Fitting a nanobody to enamine/imine deaminase

How does a protein grip a surface that water already serves well? This site on enamine/imine deaminase is rich in acidic and basic side chains, with a few hydrophobic ones among them. A binder must cover the oily parts while repaying each polar group for the water it displaces.

The target sequence is: MIQRFEVGSRFSEMAIHNGVAYLAGQVPLDDTADAYTQTQQVLAEIDKWLAKANSDKSKILMATVYLKEMADYAEMNRAWDEWVAPNNAPPRAAVEAKLANPNWKVEIVVTAAV

Our starting binder is a nanobody, a single antibody domain: EVQLVESGGGLVQPGGSLTLSCAASGSFSDVLGAAWYRQAPGKKRELVAGIKRETSTYYMDSVKGRFTISRDNAKNSVYLQMNSLRAEDTAVYYCAAMLWEPPDPPTASRYWGQGTLVTVSS

Co-folded model of the target and the binder:
Amino acid sequence: MIQRFEVGSRFSEMAIHNGVAYLAGQVPLDDTADAYTQTQQVLAEIDKWLAKANSDKSKILMATVYLKEMADYAEMNRAWDEWVAPNNAPPRAAVEAKLANPNWKVEIVVTAAV
Amino acid sequence: EVQLVESGGGLVQPGGSLTLSCAASGSFSDVLGAAWYRQAPGKKRELVAGIKRETSTYYMDSVKGRFTISRDNAKNSVYLQMNSLRAEDTAVYYCAAMLWEPPDPPTASRYWGQGTLVTVSS
């Protein structure tokens, strides 16, 4: 059975199936902030969603980081390195992509074990 | 197109309370998130509180425990409950709404209200 969370008209914020949580791409709440702060907000959102799935960042199976500009790579990593679970860093890709809101510097998609 | 109208501002004594309301006209059902910003004279606009859907909230450090953001999708409204107000909370407060996707053709994916003044003074 697929459990879905915050089902909107176009997509859900999270789905759980067969012990895996799939999060929608998380975006910053403050699109006026710098890349470090936007990344902190995105990571905090991920933590909240994982907790609702009775999971946590140590159980992340895959993370994909989308950056508007690779020039922000170091600032994104600064927030990431402060946040990442000790000894349980997830597999990660970091790529450049044009994001749906031109003021978003970062969007992160995660899956996690439940 | 979403248009936002703030209300509930006013003059209040330190330690008092106010509830700010932000009512949306137009289509509000697919708004991803909403936020309250404030701008004091001579300062940059700063994020005060945000809410994504009903369960993901953010508060700036100086307002944690005093301010609560909430939304009521049935009334197309977002609220900011402000308790234990201090002089430094004096500012124009702006409501902002963030859509799931930019409109077609793409323009701004964030809408702003015109602001409501909150003054905290003896």
């Amino acid at each position: 059975m697929i459990q879905r969370f915050e089902v909107g008209s176009r997509f859900s914020e999270m789905a759980i199936h067969n012990g895996v949580a799939y999060l929608a791409g998380q975006v910053p709440l403050d699109d006026t902030a710098d890349a470090y702060t936007q990344t902190q907000q995105v990571l905090a959102e991920i933590d909240k969603w994982l907790a609702k799935a009775n999971s946590d960042k140590s159980k992340i199976l895959m993370a994909t980081v989308y950056l508007k500009e690779m020039a922000d790579y170091a600032e994104m990593n600064r927030a990431w390195d402060e946040w990442v679970a000790p000894n349980n860093a997830p597999p990660r890709a970091a790529v450049e992509a044009k994001l749906a809101n031109p003021n978003w510097k970062v969007e992160i998609v995660v899956t996690a074990a439940v | 197109e979403v248009q936002l109208v703030e209300s509930g501002g006013g003059l209040v004594q330190p330690g008092g309370s106010l509830t700010l309301s932000c009512a949306a006209s137009g289509s509000f059902s697919d708004v991803l998130g909403a936020a309250w910003y404030r701008q004091a004279p001579g300062k940059k606009r700063e994020l005060v509180a945000g809410i994504k859907r009903e369960t993901s909230t953010y508060y700036m450090d100086s307002v944690k425990g005093r301010f609560t953001i909430s939304r009521d999708n049935a009334k197309n409204s977002v609220y900011l409950q402000m308790n234990s107000l201090r002089a430094e909370d004096t500012a124009v407060y702006y409501c902002a709404a963030m859509l799931w996707e930019p409109p077609d053709p793409p323009t701004a994916s964030r809408y702003w209200g015109q602001g409501t003044l909150v003054t905290v003074s003896s």

All structures and binding effects here are computed, and none is measured. Residues are numbered sequentially along each chain, not by an antibody scheme. Each mutant is made from, and compared with, the best design so far, which we call the baseline.

Should tyrosine 58 to asparagine go into an affinity-maturation round? This tyrosine, in the binder's CDR2 loop, only grazes the target's Leu29. It is optional, since predicted binding seems unaffected. Asn58 brushes target Leu29 and Gln41, and binder Trp100 stops resting against target Glu13. The ring probably contributes little in this setting.

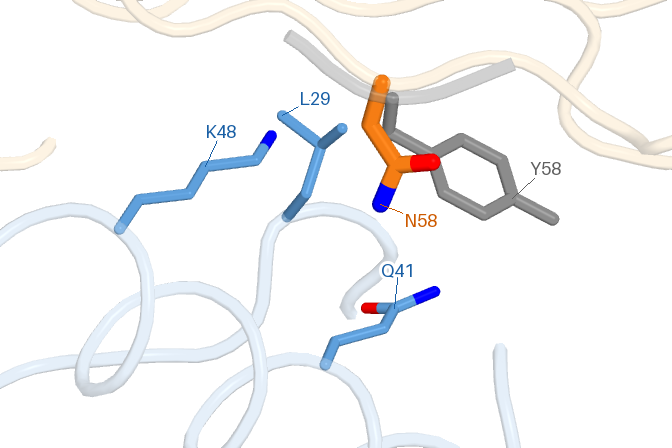
Tyrosine 58 (gray, the old side chain) to asparagine (orange, the new), with target Leu29, Gln41 and Lys48 in blue. Throughout, dashed lines are the polar contacts of just the one model drawn; only those that persist from model to model count as bonds in the text.

In CDR3, Ser109 lies against the target's Asn101 and hydrogen-bonds to it. What affinity change should we expect from serine 109 to glycine? None to speak of. Glycine makes no lasting contact, and binder Trp100 and Arg110 lose their packing against target Glu13 and Asp31, respectively. The serine's hydrogen bond may be worth little more than one to water.

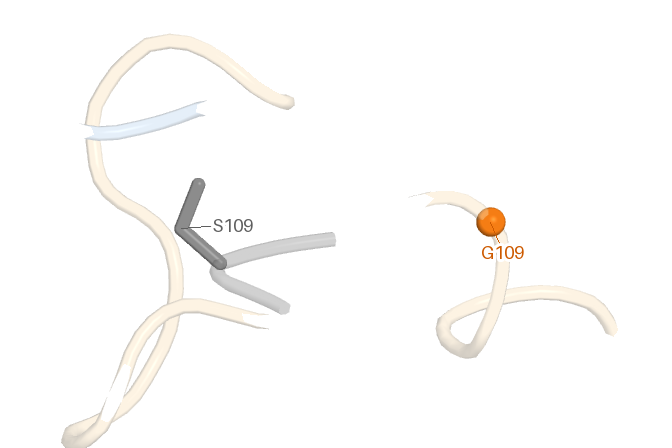
Serine 109 to glycine, with the old binder superimposed on the new pose.

What consequence does lysine 52 to tyrosine have for binding? This CDR2 lysine skims the target's Gln26, Val27, Leu29 and Glu45. Binding is predicted to be unchanged. The ring does settle against Val27, Leu29 and Glu45, but the cost of fitting its bulk beside a carboxylate may cancel the benefit.

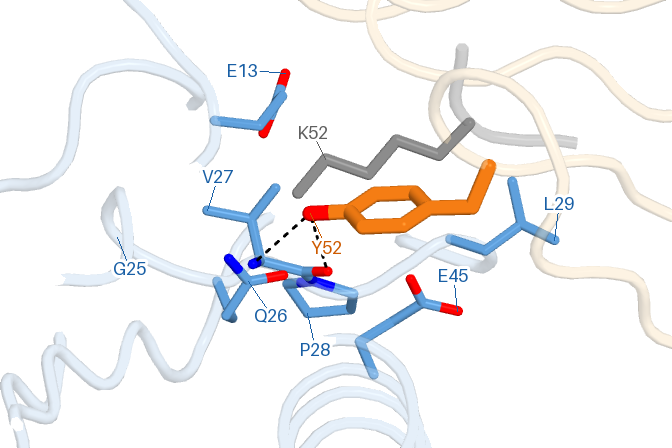
Lysine 52 to tyrosine, among target residues including Gln26, Val27, Leu29 and Glu45.

Suppose we are deciding whether to order glutamate 54 to aspartate, at a CDR2 position that just reaches the target's Glu6. Would it bind better or worse than the baseline? Neither, by prediction. Asp54 forms a salt bridge with target Lys48, and binder Glu101 meets target Phe11. Meanwhile the target's Glu45 gains a salt bridge to binder Lys52 but loses its hydrogen bond to binder Ser56. These exchanges apparently balance out.

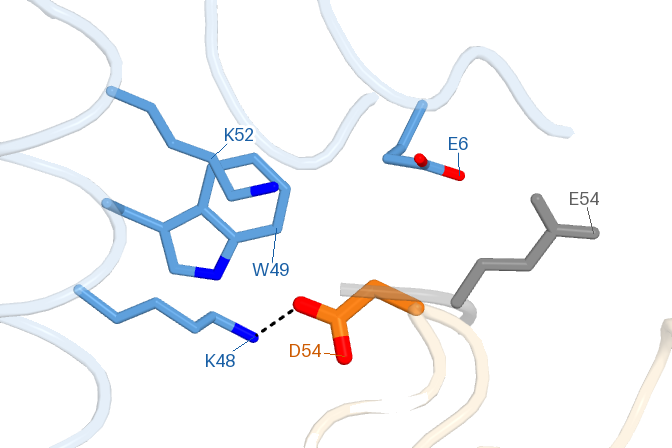
Glutamate 54 to aspartate, with target Glu6, Lys48, Trp49 and Lys52.

Thr57, also in CDR2, makes glancing contact with the target's Lys48. What does threonine 57 to aspartate do to binding? Nothing notable, as computed binding holds steady. The mutant cannot be placed on the target with confidence, so we cannot say whether the new acid finds that lysine.

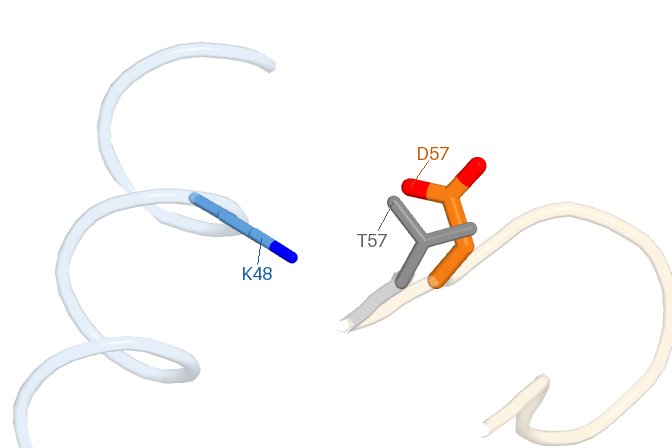
Threonine 57 to aspartate, beside target Lys48.

What would you predict for threonine 57 to valine, which swaps hydroxyl for methyl at that same light contact with target Lys48? Probably no change in engagement. Val57 has no persistent partner, while binder Pro102 gains contact with target Asn101 and binder Arg110 loses its packing against target Asp31. The side chain at 57 seems to matter little.

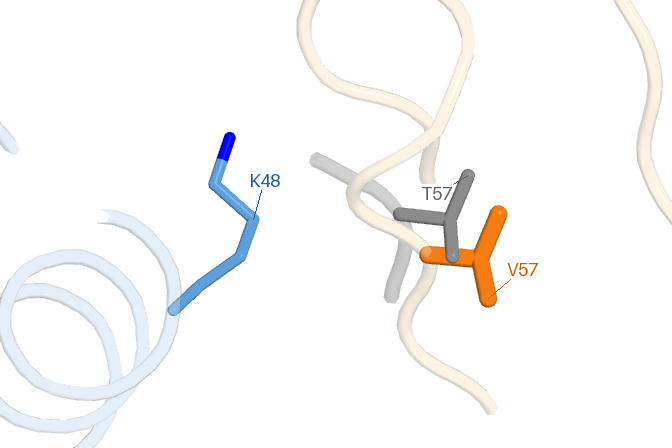
Threonine 57 to valine, beside target Lys48.

Pro102 in CDR3 rests on the target's Ala100. Does proline 102 to isoleucine belong in a maturation round? We can take it or leave it, because predicted binding is about the same. The mutant's pose is uncertain, so contacts offer no explanation.

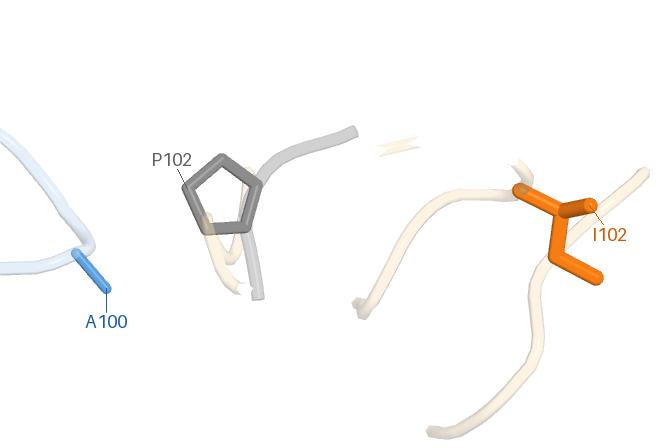
Proline 102 to isoleucine, overlaid on the earlier design's pose near target Ala100.

Return to the binder's Lys52 and its faint contacts with target Gln26, Val27, Leu29 and Glu45. What is the expected affinity change for lysine 52 to methionine? An increase, and this mutant becomes the baseline. Met52 packs against Leu29, although binder Trp100 and Pro102 let go of target Glu13 and Ala100, respectively. A likely reason is that methionine keeps lysine's slender, flexible shape without bringing a charge up against a leucine.

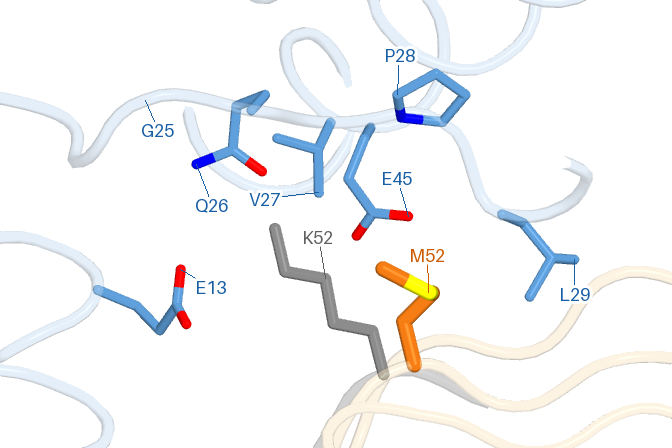
Lysine 52 to methionine, among target residues including Gln26, Val27, Leu29 and Glu45.

What follows from threonine 107 to arginine, at a CDR3 position with no regular partner on the target? Modelled binding is unchanged. Arg107 only brushes target Ala100 and Pro102, while binder Met98 picks up contact with target Asp31. The long side chain presumably stays mostly in water.

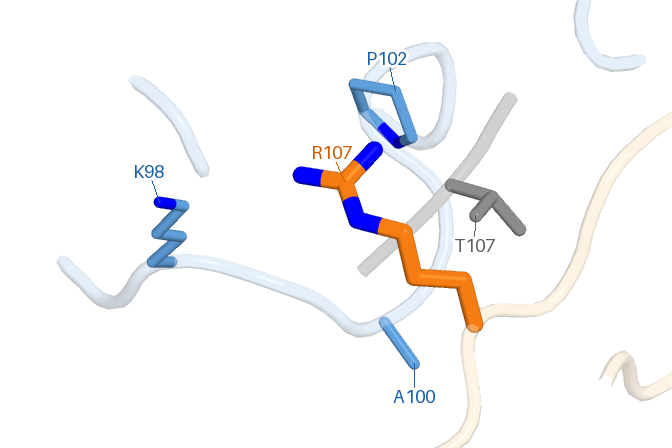
Threonine 107 to arginine near target Lys98, Ala100 and Pro102, with the old binder superimposed on the new pose.

Arg53 in CDR2 lies against the target's Glu13 and forms a salt bridge with it. If we order arginine 53 to asparagine, should we expect better or worse binding? Worse; predicted binding drops, and arginine stays. Asn53 makes only marginal contact with target Glu6, Glu13 and Trp49. Perhaps a short polar group here sheds water without finding a good partner in return.

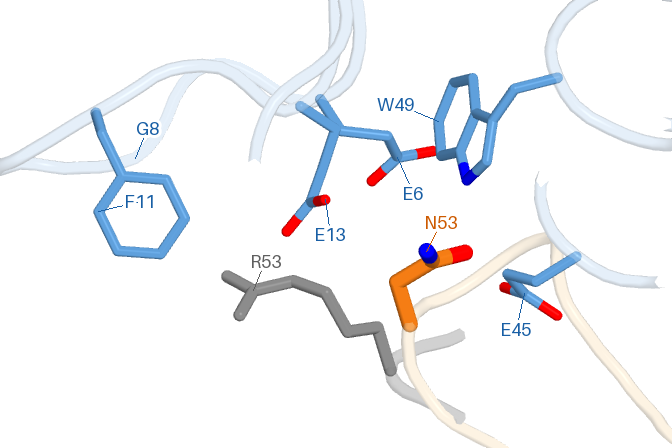
Arginine 53 to asparagine, with target residues including Glu6, Phe11, Glu13 and Trp49.

Arg110 in CDR3 hydrogen-bonds to the backbone of the target's Leu29, and meets target Asp31 through both packing and a salt bridge. What does arginine 110 to threonine do? It strengthens predicted binding, and joins Met52 in the baseline. Thr110 hydrogen-bonds to target Asp31 and Asn101, and binder Met98 also comes against Asp31. A compact side chain linking two target loops may cost less to immobilize than a long, mobile arginine.

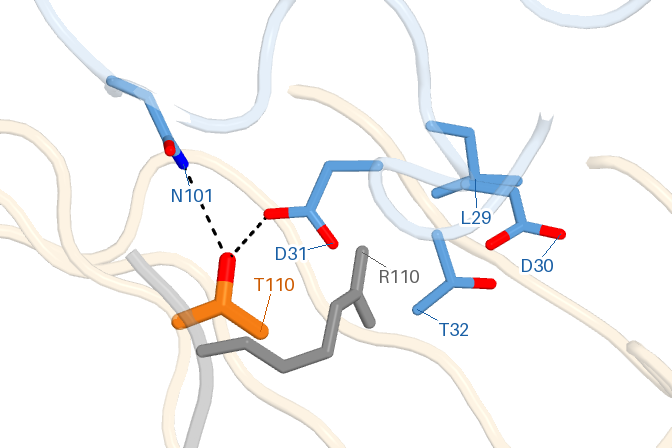
Arginine 110 to threonine, with target Leu29, Asp30, Asp31, Thr32 and Asn101.

Can you predict the effect of serine 56 to arginine, given that this CDR2 serine hydrogen-bonds to the target's Glu45? Probably much weaker engagement, so serine stays. No reliable pose emerges to show why. One possibility is that arginine, however suitable its charge, cannot fit where a small hydroxyl does.

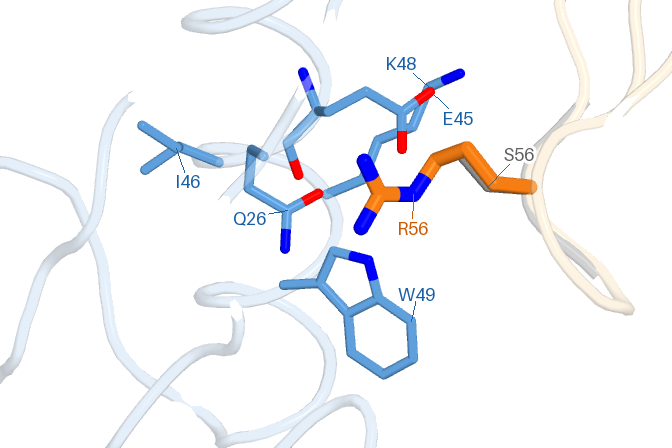
Serine 56 to arginine, overlaid on the earlier design's pose near target Glu45, Lys48 and Trp49.

Ala108 in CDR3 sits against the target's Asn101 and Trp104, and its backbone hydrogen-bonds to Asn101 and to the backbone of target Ala100. Should alanine 108 to isoleucine go into a maturation round? Yes; it is predicted to boost binding, and it enters the baseline. Ile108 keeps those contacts and adds packing against Ala100. Elsewhere, binder Thr55 and Thr110 gain packing against target Glu6 and Asp31, respectively, while binder Met98 leaves Asp31 and binder Trp100 leaves Ala100. The larger hydrophobic group plausibly covers more surface from an already anchored backbone.

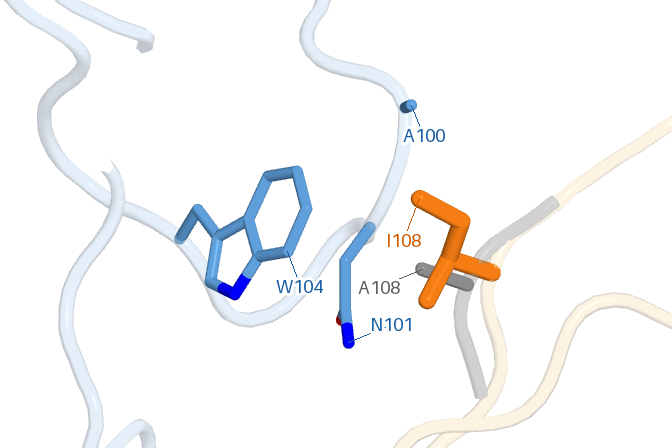
Alanine 108 to isoleucine, with target Ala100, Asn101 and Trp104.

What affinity change do we expect from proline 106 to serine, where the CDR3 proline has no consistent contact with the target? Essentially none. Ser106 scarcely reaches target Ala100, which suggests a position at the margin of the interface.

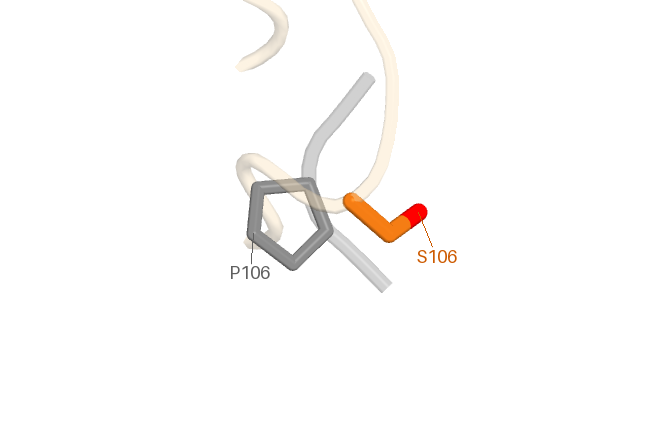
Proline 106 to serine in the binder.

In the present baseline, binder Arg53 packs against target Phe11 and Glu13 and retains its salt bridge to the latter. What consequence does arginine 53 to glycine have? None of note for computed binding, and the baseline stands. Gly53 merely grazes target Glu6, so the contacts do not explain this tolerance. The salt bridge appears dispensable here, and having no side chain may be less costly than having an ill-suited one.

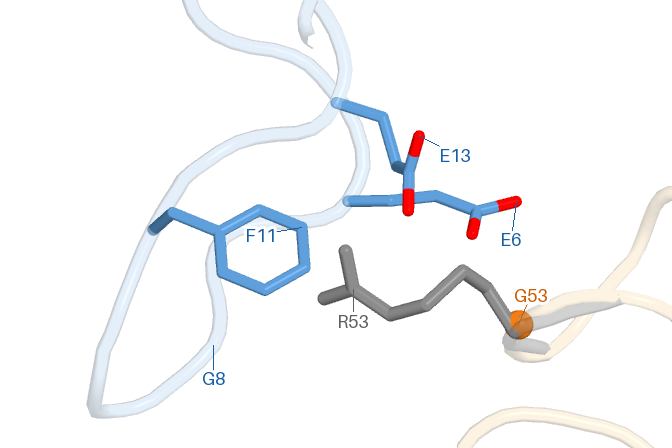
Arginine 53 to glycine, with target Glu6, Gly8, Phe11 and Glu13.

Now consider ordering methionine 52 to isoleucine, replacing the binder residue that rests on target Leu29. Is it better or worse than the baseline? Far worse in predicted binding, so we keep methionine. Ile52 still meets Leu29, but binder Thr55 loses a hydrogen bond to the target's Lys52. Branching close to the backbone may disturb CDR2, and hydrophobicity alone does not seem to be enough.

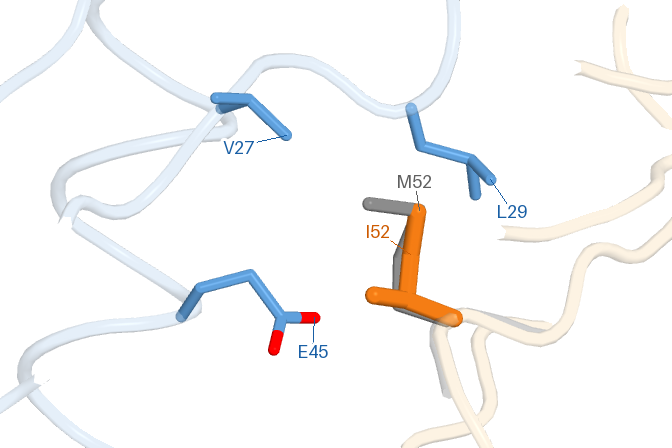
Methionine 52 to isoleucine, with target Val27, Leu29 and Glu45.

Met98 in CDR3 leans on the target's Trp104. What does methionine 98 to glycine do to binding? It greatly weakens it in the prediction, and the replacement is dropped. The mutant has no trustworthy pose, but we can infer that removing the side chain leaves a gap beside the tryptophan, and it may loosen the loop too.

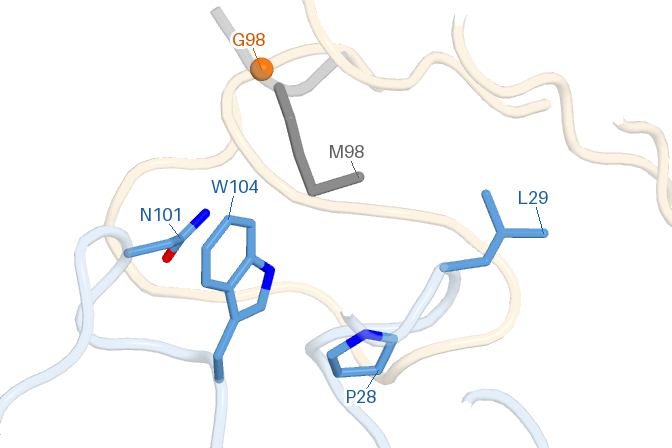
Methionine 98 to glycine, overlaid on the earlier design's pose near target Pro28, Leu29, Asn101 and Trp104.

What is your prediction for arginine 53 to threonine, again replacing the binder side chain that touches target Phe11 and pairs with target Glu13? Probably weaker engagement, and arginine remains. Thr53 packs against target Glu6 and Glu13, but binder Thr55 loses its packing against Glu6, and the backbone of binder Ile108 loses its hydrogen bond to target Asn101. A short polar residue here may unsettle contacts well beyond its own.

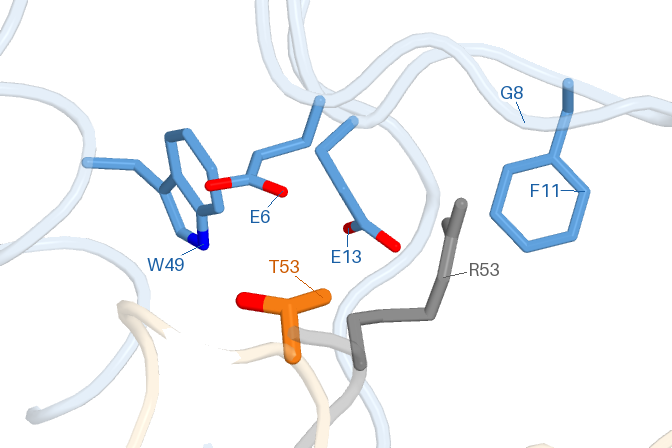
Arginine 53 to threonine, with target residues including Glu6, Phe11, Glu13 and Trp49.

Binder Ile108 covers target Ala100, Asn101 and Trp104, with backbone hydrogen bonds to the first two. Is isoleucine 108 to valine one for a maturation round? It is optional; predicted binding seems unaffected, and isoleucine stays. Val108 loses the hydrogen bond to Asn101 but keeps the other contacts, so a slightly smaller branched side chain apparently suffices.

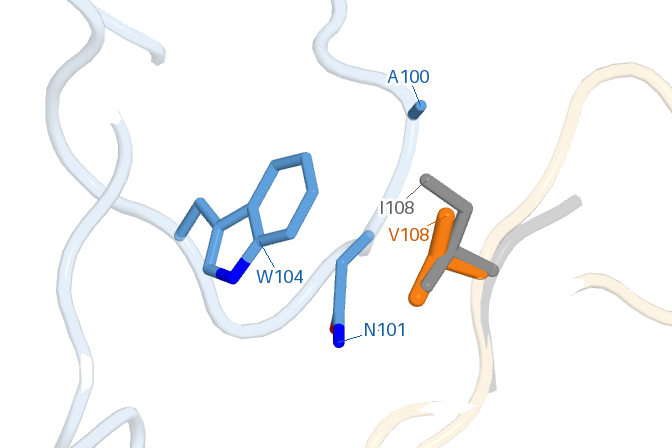
Isoleucine 108 to valine, with target Ala100, Asn101 and Trp104.

The best design overall carries lysine 52 to methionine, alanine 108 to isoleucine and arginine 110 to threonine. It is predicted to bind far better than the starting nanobody, with moderate confidence in the modelled interface.

Its sequence is: EVQLVESGGGLVQPGGSLTLSCAASGSFSDVLGAAWYRQAPGKKRELVAGIMRETSTYYMDSVKGRFTISRDNAKNSVYLQMNSLRAEDTAVYYCAAMLWEPPDPPTISTYWGQGTLVTVSS

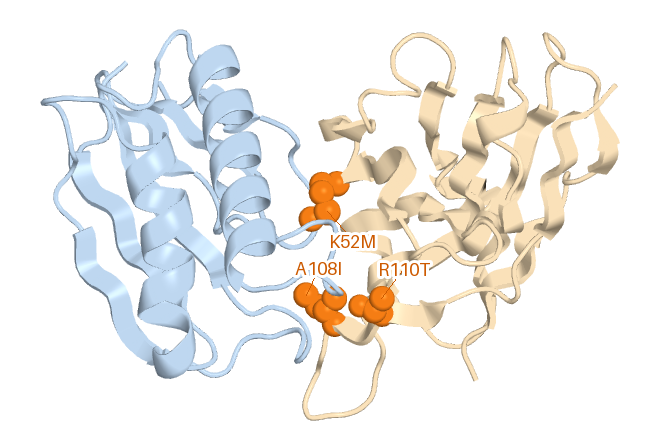
The final complex, with the target pale blue, the binder pale orange and the replaced side chains Met52, Ile108 and Thr110 as orange spheres.

So what does this target want from a binder? The predictions favor well-shaped hydrophobic contact in two places. Against target Leu29, they prefer flexible, unbranched methionine at binder position 52. Around target Ala100, Asn101 and Trp104, they favor keeping Met98 and placing isoleucine or valine at 108, with its backbone bonded to Ala100.

Beside these, they favor small hydrogen-bonding side chains: binder Thr110 between target Asp31 and Asn101, and binder Ser56 at target Glu45. Position 53 does well with arginine facing target Phe11 and Glu13, though it tolerates glycine. The modelled interface also includes framework Tyr37 and Leu47 on target Asp30, and binder Trp100 on target Phe11, none of them tested by replacement.

The predictions argue against arginine at 56, isoleucine at 52, glycine at 98, and asparagine or threonine at 53, and are indifferent to the replacements tried at 54, 57, 58, 102, 106, 107 and 109. Even on this highly charged surface, they favor a close fit over additional charge pairs.